# Tuning a minibinder against tRNA pseudouridine synthase A

The surface covered by this binder was a loop-rich face of tRNA pseudouridine synthase A from the Bacteroidota/Chlorobiota group, where arginines lay among acidic and nonpolar side chains. The 68-residue minibinder met it with helices 2 and 3 and the loop preceding helix 2. Every structure and effect described here was predicted, with no input from binding measurements.

Target sequence: METKRYFLELAYKGSGYHGWQIQKNANSVQEEIEKALSVLLGKNTPIVGSGRTDTGVHASQTFAHFDSDIELEKELFTKKLNGILGKSIAIYDLIQVKNEAHARFDAVEREYLYRCIKRKNPFESESSWQIYSNPDIDLMNQAAKLLLEYDDFECFSKVKTEVNNFRCEIKEAIWEQNAHELLFHITANRFLRGMVRAIVGTLMEVGLGKITVEDFRTIIESKNRKEAKSSAPAQGLYLCRVTYPEKIFI

Starting binder sequence: DELRRRFERAVREYERLKEEPDFDLDDPDLQDIVERNIRIYEADPAAALKRLADALRAYRAWRRRLSR

In silico complex, binder last:
């Protein structure tokens, strides 16, 4: 009897959760999914997600893997999971993968979206950062382009590590604007914990004229965690794409 | 008993990995996986070993990709 590995593709609103990861005395997205799986499979079913998200951070696309002793039918199983899970978590797909596939460490790329809203919106209060200012998007984009020139982002890290653990290859970093929103898109091979919110917070200071584009470059080159500005609020941040190599799929 | 020895060896491998200068303390996900599987080992030893071994192998491959 061979164990089979599955990825779940899912989305969640981070409002009301203390992040993805199971924690003592706090509700988490991981715990809710594991409870649902355990009900359906009749046994404790640990999952591994594609990565942690902080308290209040959302995901419009993320993945988790688990193992099953029985073959699962995608349409029926996802329907059953969605029937157990609350309205803040949606399962979009169940994908059989190779037994060695790993949702966290086989991911090769992640994309985040950060949403700022320039006016009060009663439908978006938990899903965006309401701002009361009009930052200069052209300056913010000049600064954001600098992120593509560097690969050491210690300046945006929130935890101690060994020196050579701060490498990230940023592939895209760009602000776009519509009548009521500012949207930041960033894609990389990996991100450090808290990195995107630190970048957004620091770019906002560029957009407000509190620091210059060259000050932003100096912050990156400093490799000093204390140089980054206040991090942007969690409720504006979305993990929106996680990419895996084709070879892990059956 | 053989499963216990293999699991303990994998945990020691993790502990040696933590002492390497390139170990990614910024991303605690490997630590969380290891600690979780230690806690739940007795409930399903073969599954706990598989999850720990898979995580260690995948982590090392991930670290090699970052070093390129």
């Amino acid at each position: 009897m061979e164990t089979k590995r599955y990825f779940l593709e899912l989305a969640y609103k981070g409002s009301g959760y203390h992040g993805w990861q199971i924690q003592k005395n706090a509700n988490s997205v991981q715990e809710e999914i594991e409870k649902a799986l355990s009900v359906l499979l009749g046994k404790n079913t640990p999952i591994v997600g594609s990565g942690r998200t902080d308290t209040g951070v959302h995901a419009s696309q993320t993945f988790a893997h688990f193992d099953s002793d029985i073959e699962l039918e995608k349409e029926l199983f996802t329907k059953k999971l969605n029937g157990i899970l609350g309205k803040s978590i949606a399962i979009y797909d169940l994908i059989q993968v190779k037994n060695e596939a790993h949702a966290r460490f086989d991911a090769v790329e992640r994309e985040y979206l950060y949403r700022c809203i320039k006016r009060k919106n009663p439908f978006e209060s938990e899903s965006s950062w309401q701002i009361y200012s009009n930052p200069d998007i052209d300056l913010m984009n000049q600064a954001a382009k600098l992120l593509l020139e560097y690969d050491d982002f210690e300046c945006f890290s929130k935890v101690k590590t060994e020196v050579n653990n701060f490498r990230c290859e940023i592939k895209e970093a760009i602000w776009e604007q519509n009548a009521h929103e500012l949207l930041f898109h960033i894609t990389a091979n990996r991100f450090l914990r808290g990195m995107v919110r630190a970048i957004v917070g620091t770019l906002m200071e560029v957009g407000l004229g509190k620091i210059t584009v060259e000050d932003f470059r100096t912050i990156i080159e400093s490799k000093n965690r204390k140089e980054a500005k206040s991090s942007a609020p969690a409720q504006g941040l979305y993990l929106c794409r996680v990419t895996y190599p084709e070879k892990i799929f059956i | 008993d053989e499963l216990r020895r293999r699991f303990e060896r994998a945990v020691r491998e993790y502990e040696r990995l933590k002492e390497e200068p390139d170990f990614d303390l910024d991303d605690p996900d490997l630590q969380d996986i290891v600690e979780r599987n230690i806690r739940i080992y007795e409930a399903d030893p073969a599954a706990a070993l598989k999850r720990l071994a898979d995580a260690l192998r995948a982590y090392r491959a991930w670290r090699r990709r970052l070093s390129r």

All mutations were in the binder, and each mutant was built on and compared with the incumbent, the best design up to that point.

## p.Asp29Trp

The p.Asp29Trp mutation in helix 2 was predicted to diminish binding. The aspartate had formed salt bridges with target Arg52 and Arg104. Tryptophan lay against target Arg104 and Phe105 and made a backbone hydrogen bond to the former, apparently too little to replace the charge pairing.

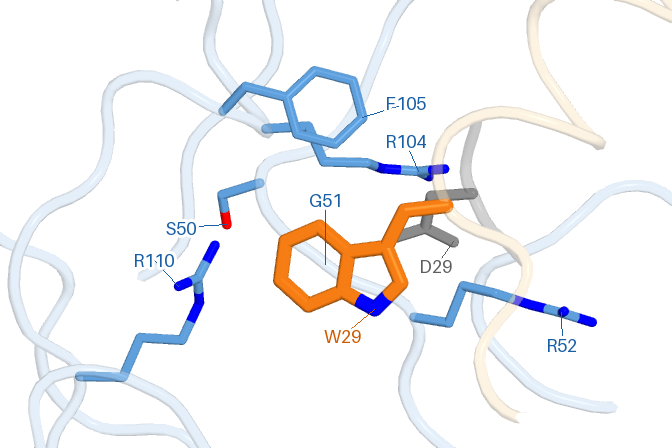
The p.Asp29Trp site, with the old side chain in gray, the new one in orange, and target residues including Arg52, Arg104 and Phe105 in blue. The close-ups each come from a single predicted structure, whose polar contacts are dashed; the discussion ignores those that don't recur across predictions.

## p.Asp24Glu and p.Arg36Ser

Together, p.Asp24Glu and p.Arg36Ser scored far below the incumbent. In the binder's loop, the longer Glu24 traded a salt bridge with target Arg190 for a hydrogen bond to target Asn165. In helix 2, serine lost the arginine's salt bridge to target Glu34. Either loss could have been responsible.

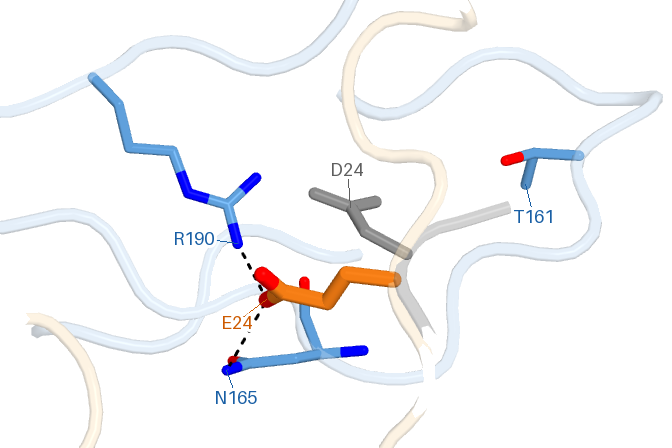
The p.Asp24Glu site beside target Thr161, Asn165 and Arg190.

## p.Asp29Glu and p.Arg36Asn

With p.Asp29Glu and p.Arg36Asn, the modelled interaction got much weaker. Binder Glu29 still touched target Arg52 but formed neither of the aspartate's salt bridges, suggesting that length mattered as well as charge. Binder Asn36 also let go of target Glu34, so the blame could not be divided.

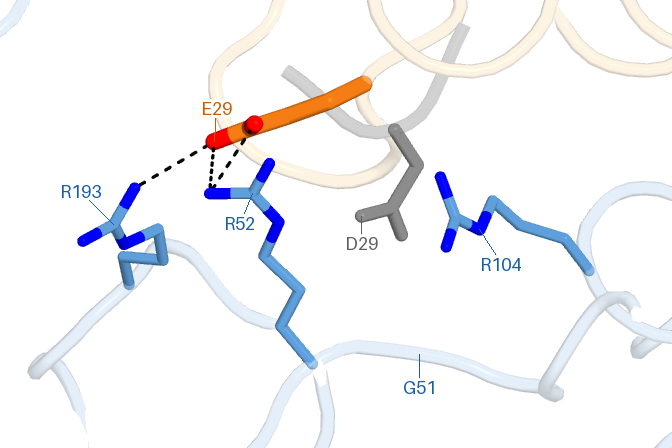
The p.Asp29Glu site with target Arg52, Arg104 and Arg193.

## p.Lys50Glu

The helix 3 charge reversal p.Lys50Glu was expected to hurt badly. Although close to the like charge of target Arg5, the lysine had paired with target Asp67 and hydrogen-bonded to the backbone of target Asn99. Glutamate could fill neither role, a plausible cause, though the mutant could not be placed reliably enough to tell.

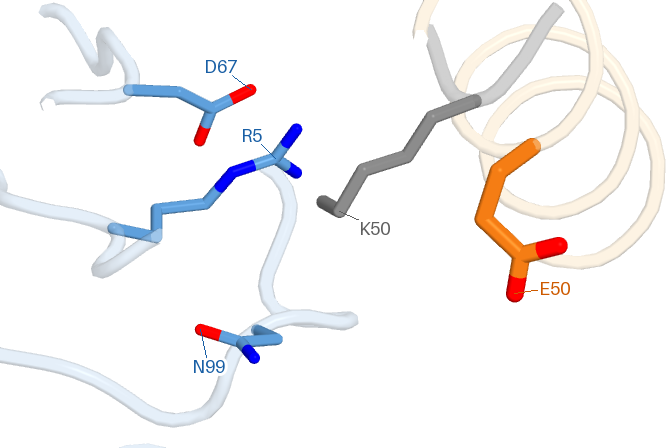
The p.Lys50Glu site among target Arg5, Asp67 and Asn99.

## p.Asp32Glu and p.Arg36Glu

The helix 2 pair p.Asp32Glu and p.Arg36Glu scored below the incumbent. Binder Asp32 had bridged to target Arg52, and in a shifted pose Glu32 also reached target Arg104 and Arg193. Binder Glu36 hydrogen-bonded to target Gln21 and Gln30 but put a negative charge beside target Glu34. That repulsion, along with salt bridges lost by binder Asp24 and Asp27, may have outweighed the gains.

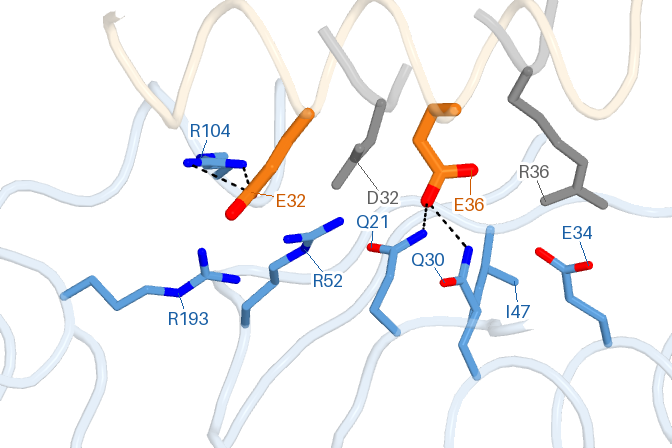
The p.Asp32Glu and p.Arg36Glu sites with target Gln21, Gln30, Glu34, Arg52, Arg104 and Arg193.

## p.Leu25Glu

The loop mutation p.Leu25Glu left predicted binding essentially unchanged. Leucine had no lasting partner in this pose, and glutamate only grazed target Lys160 and Glu162. The mutation was not kept.

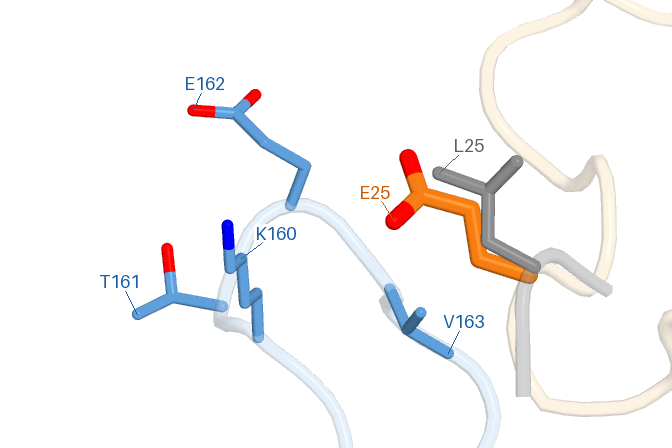
The p.Leu25Glu site near target Lys160, Thr161, Glu162 and Val163.

## p.Leu30Ala and p.Tyr59Phe

Combining p.Leu30Ala with p.Tyr59Phe was predicted to diminish binding sharply. Binder Leu30 in helix 2 and Tyr59 in helix 3 had both rested against target Phe105. The mutant had no trustworthy binding geometry, leaving it unclear whether the smaller nonpolar side chain or the missing hydroxyl mattered more.

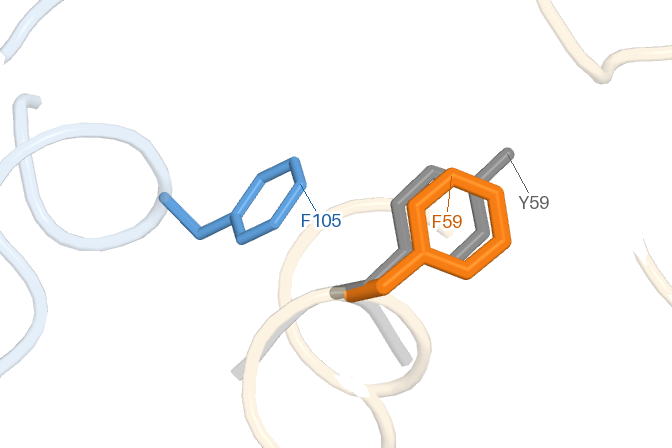
The p.Tyr59Phe site beside target Phe105.

## p.Trp62Leu

In helix 3, p.Trp62Leu scored about level with the incumbent and was not adopted. Tryptophan had leaned on target Phe105 and Arg190, whereas leucine merely brushed Phe105. The large ring seemed dispensable, although a new contact between binder Arg36 and target Pro46 may have compensated.

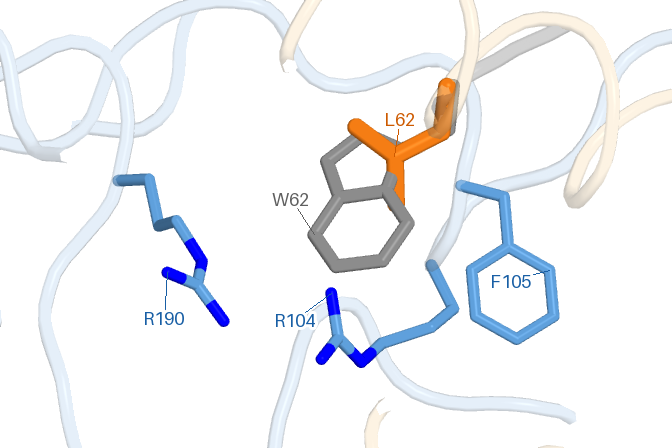
The p.Trp62Leu site with target Arg104, Phe105 and Arg190.

## p.Pro28Ala

Near the start of helix 2, p.Pro28Ala was predicted to boost binding, and this mutant became the incumbent. Proline had touched target Arg52, while alanine met target Arg104 as the binder shifted. Binder Asp22 gained a hydrogen bond to target Asn165 and binder Asp24 a backbone hydrogen bond to target Arg193, although Asp24 and its binder neighbour Asp27 lost their earlier salt bridges. Removing the rigid proline ring may have let the adjoining loop settle differently.

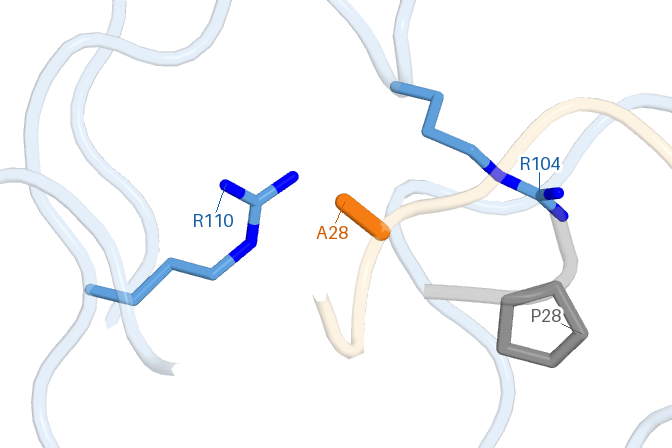
The p.Pro28Ala site with target Arg104 and Arg110, the old binder laid onto the new pose.

## p.Arg63Lys and p.Arg65Pro

The modelled interaction got far weaker when p.Arg63Lys and p.Arg65Pro were added. Binder Arg63 had sat near the like charge of target Arg190, and binder Arg65 had hydrogen-bonded to the backbone of target Phe105. Neither replacement held a contact, and the binder's loop lost some too. Proline may have disrupted the end of helix 3, but it was not tested alone.

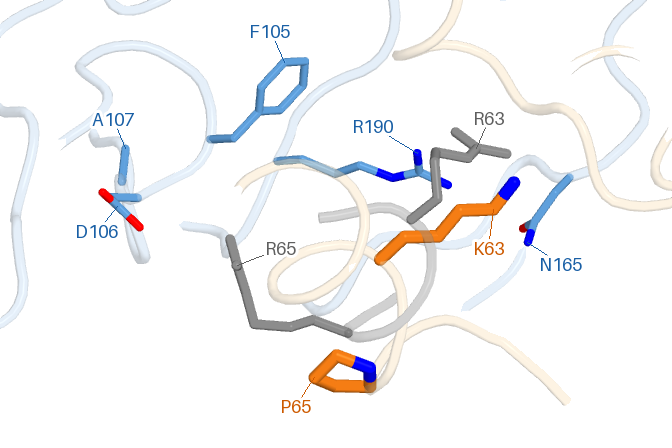
The p.Arg63Lys and p.Arg65Pro sites with target Phe105, Ala107 and Arg190.

## p.Arg63Glu

On its own, p.Arg63Glu was expected to hurt. An acid near target Arg190 might have turned repulsion into attraction, yet no salt bridge formed. The pose moved instead, and binder Asp22 and Asp24 lost their recently gained hydrogen bonds. Contacts at the mutated site did not explain the result.

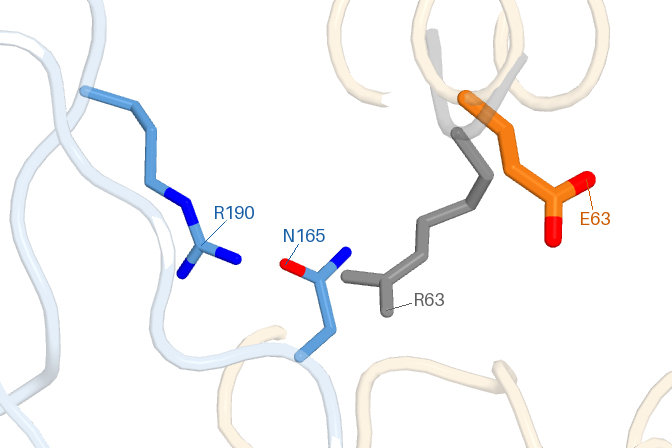
The p.Arg63Glu site near target Asn165 and Arg190.

## p.Arg57Ser

The p.Arg57Ser mutant scored below the incumbent. Arginine had reached from helix 3 to hydrogen-bond with the backbone of target Glu100, a gap probably too wide for serine. The binder again shifted, shedding loop contacts with target Asn165 and Arg193.

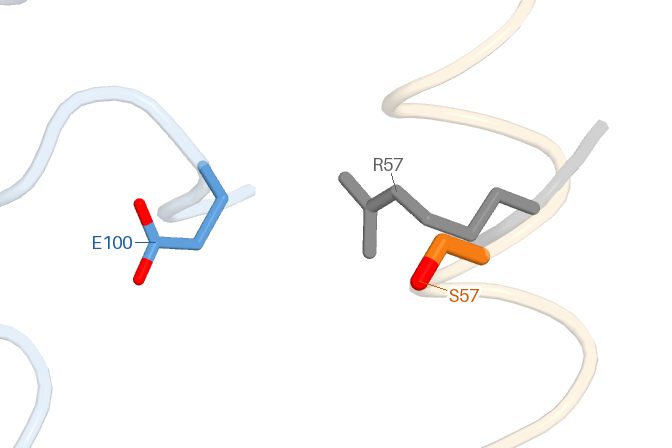
The p.Arg57Ser site beside target Glu100.

## p.Leu25Gln and p.Asp26Leu

The loop mutations p.Leu25Gln and p.Asp26Leu weakened the modelled interaction. In the incumbent's pose, binder Leu25 had nestled among target Asn165, Phe166 and Leu192, and binder Asp26 had paired with target Arg190. After another shift, the glutamine touched target Val159 and the new leucine target Leu192, seemingly a poor exchange for a nonpolar niche and a salt bridge.

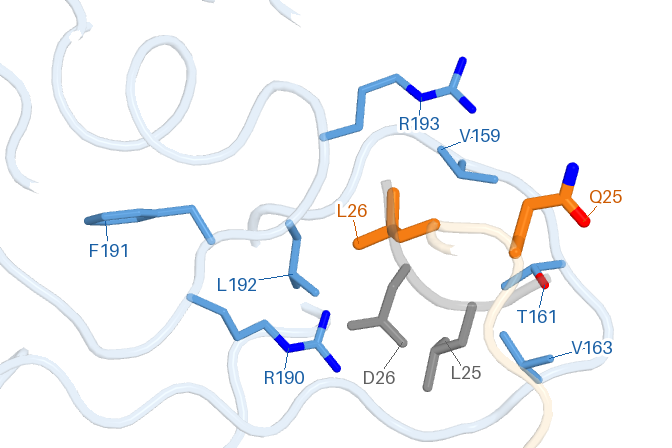
The p.Leu25Gln and p.Asp26Leu sites with target Val159, Arg190 and Leu192, the old binder laid onto the new pose.

## p.Leu30Arg and p.Arg51Phe

The combination of p.Leu30Arg and p.Arg51Phe was expected to help, and both joined p.Pro28Ala in the incumbent. Binder Arg30 gave up the leucine's contact with target Phe105. In helix 3, Phe51 kept the arginine's contact with target Pro46 and added target Val48, a nonpolar patch suited to an aromatic ring.

The pose also changed, bringing binder Leu25 onto target Phe105 and pairing binder Asp24 and Asp26 with target Arg190 and Arg52, respectively. Neither mutation was tested separately, so the credit stayed with the pair.

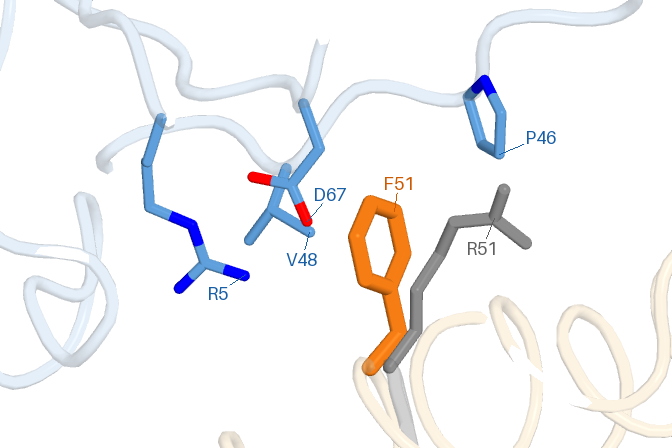
The p.Arg51Phe site with target Arg5, Pro46, Val48 and Asp67.

## p.Arg57Lys and p.Tyr59Phe

The mutant carrying p.Arg57Lys and p.Tyr59Phe scored far below the incumbent. The original side chains had engaged target Glu100 and Phe105, respectively, and the new complex was too uncertain to interpret. Both mutants containing p.Tyr59Phe ended this way, which hinted at a role for the hydroxyl without isolating it.

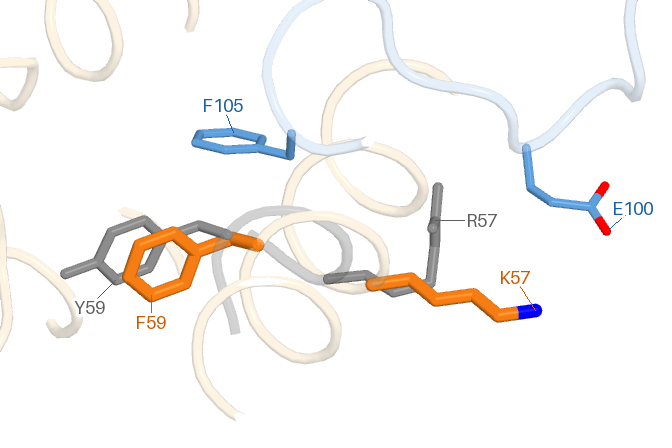
The p.Arg57Lys and p.Tyr59Phe sites with target Glu100 and Phe105.

## p.Leu25Val and p.Gln31Met

Introducing p.Leu25Val with p.Gln31Met was predicted to diminish binding greatly. The shorter valine left target Phe105 and only skimmed target Val163, while methionine in helix 2 lost a faint contact with target Gln21. Binder Asp26 also parted from target Arg52. A loosened loop was a plausible cause, despite a new salt bridge between binder Arg30 and target Glu162.

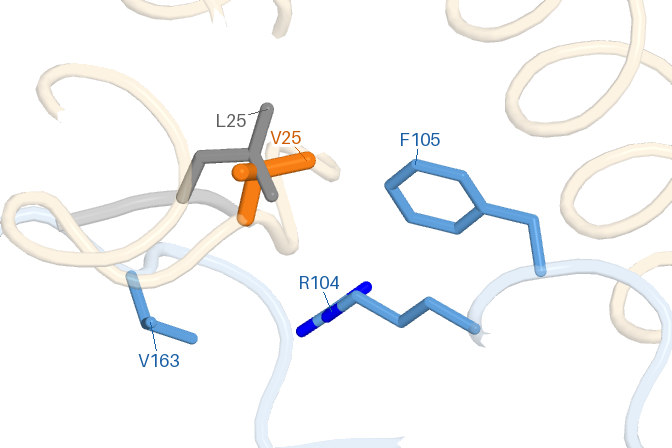
The p.Leu25Val site with target Arg104, Phe105 and Val163.

## The final design: p.Pro28Ala, p.Leu30Arg and p.Arg51Phe

The best design overall carried these three mutations and scored above the start, with a confidently modelled interface.

Final binder sequence: DELRRRFERAVREYERLKEEPDFDLDDADRQDIVERNIRIYEADPAAALKFLADALRAYRAWRRRLSR

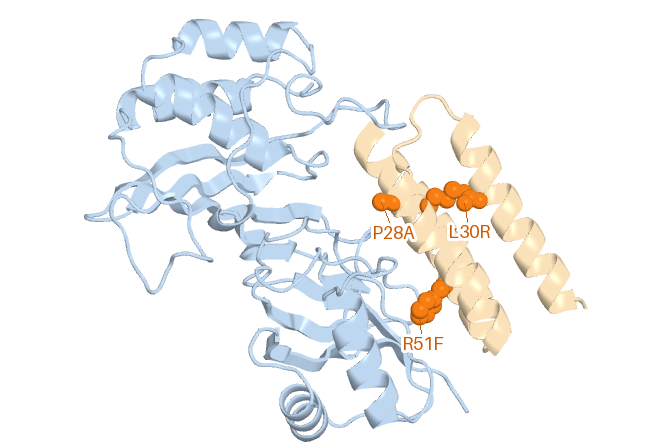
The whole final complex, with the target in pale blue, the binder in pale orange and the side chains that differ from the start as orange spheres.

## What the predictions favored

The predictions favored short acids at binder positions 24, 26 and 29, facing target Arg52, Arg104, Arg190 and Arg193. Long basic side chains suited the other polar sites: binder Arg36 at target Glu34, and binder Lys50, Arg57 and Arg65 at the target backbone. Among these binder residues, single mutations supported only Asp29, Lys50 and Arg57.

Nonpolar contact centred on target Phe105, which was surrounded by binder Leu25, Ile33, Ala58, Tyr59 and Trp62, though position 62 tolerated leucine. Alanine was preferred to proline at binder position 28, and binder Phe51 over target Pro46 and Val48 was favored in company with binder Arg30.

The changes to avoid were charge reversal at binder positions 50 and 63, tryptophan at 29 and serine at 57. Double mutants also cautioned, less directly, against replacing binder Arg36 or Tyr59, shortening Leu25 and putting proline in helix 3.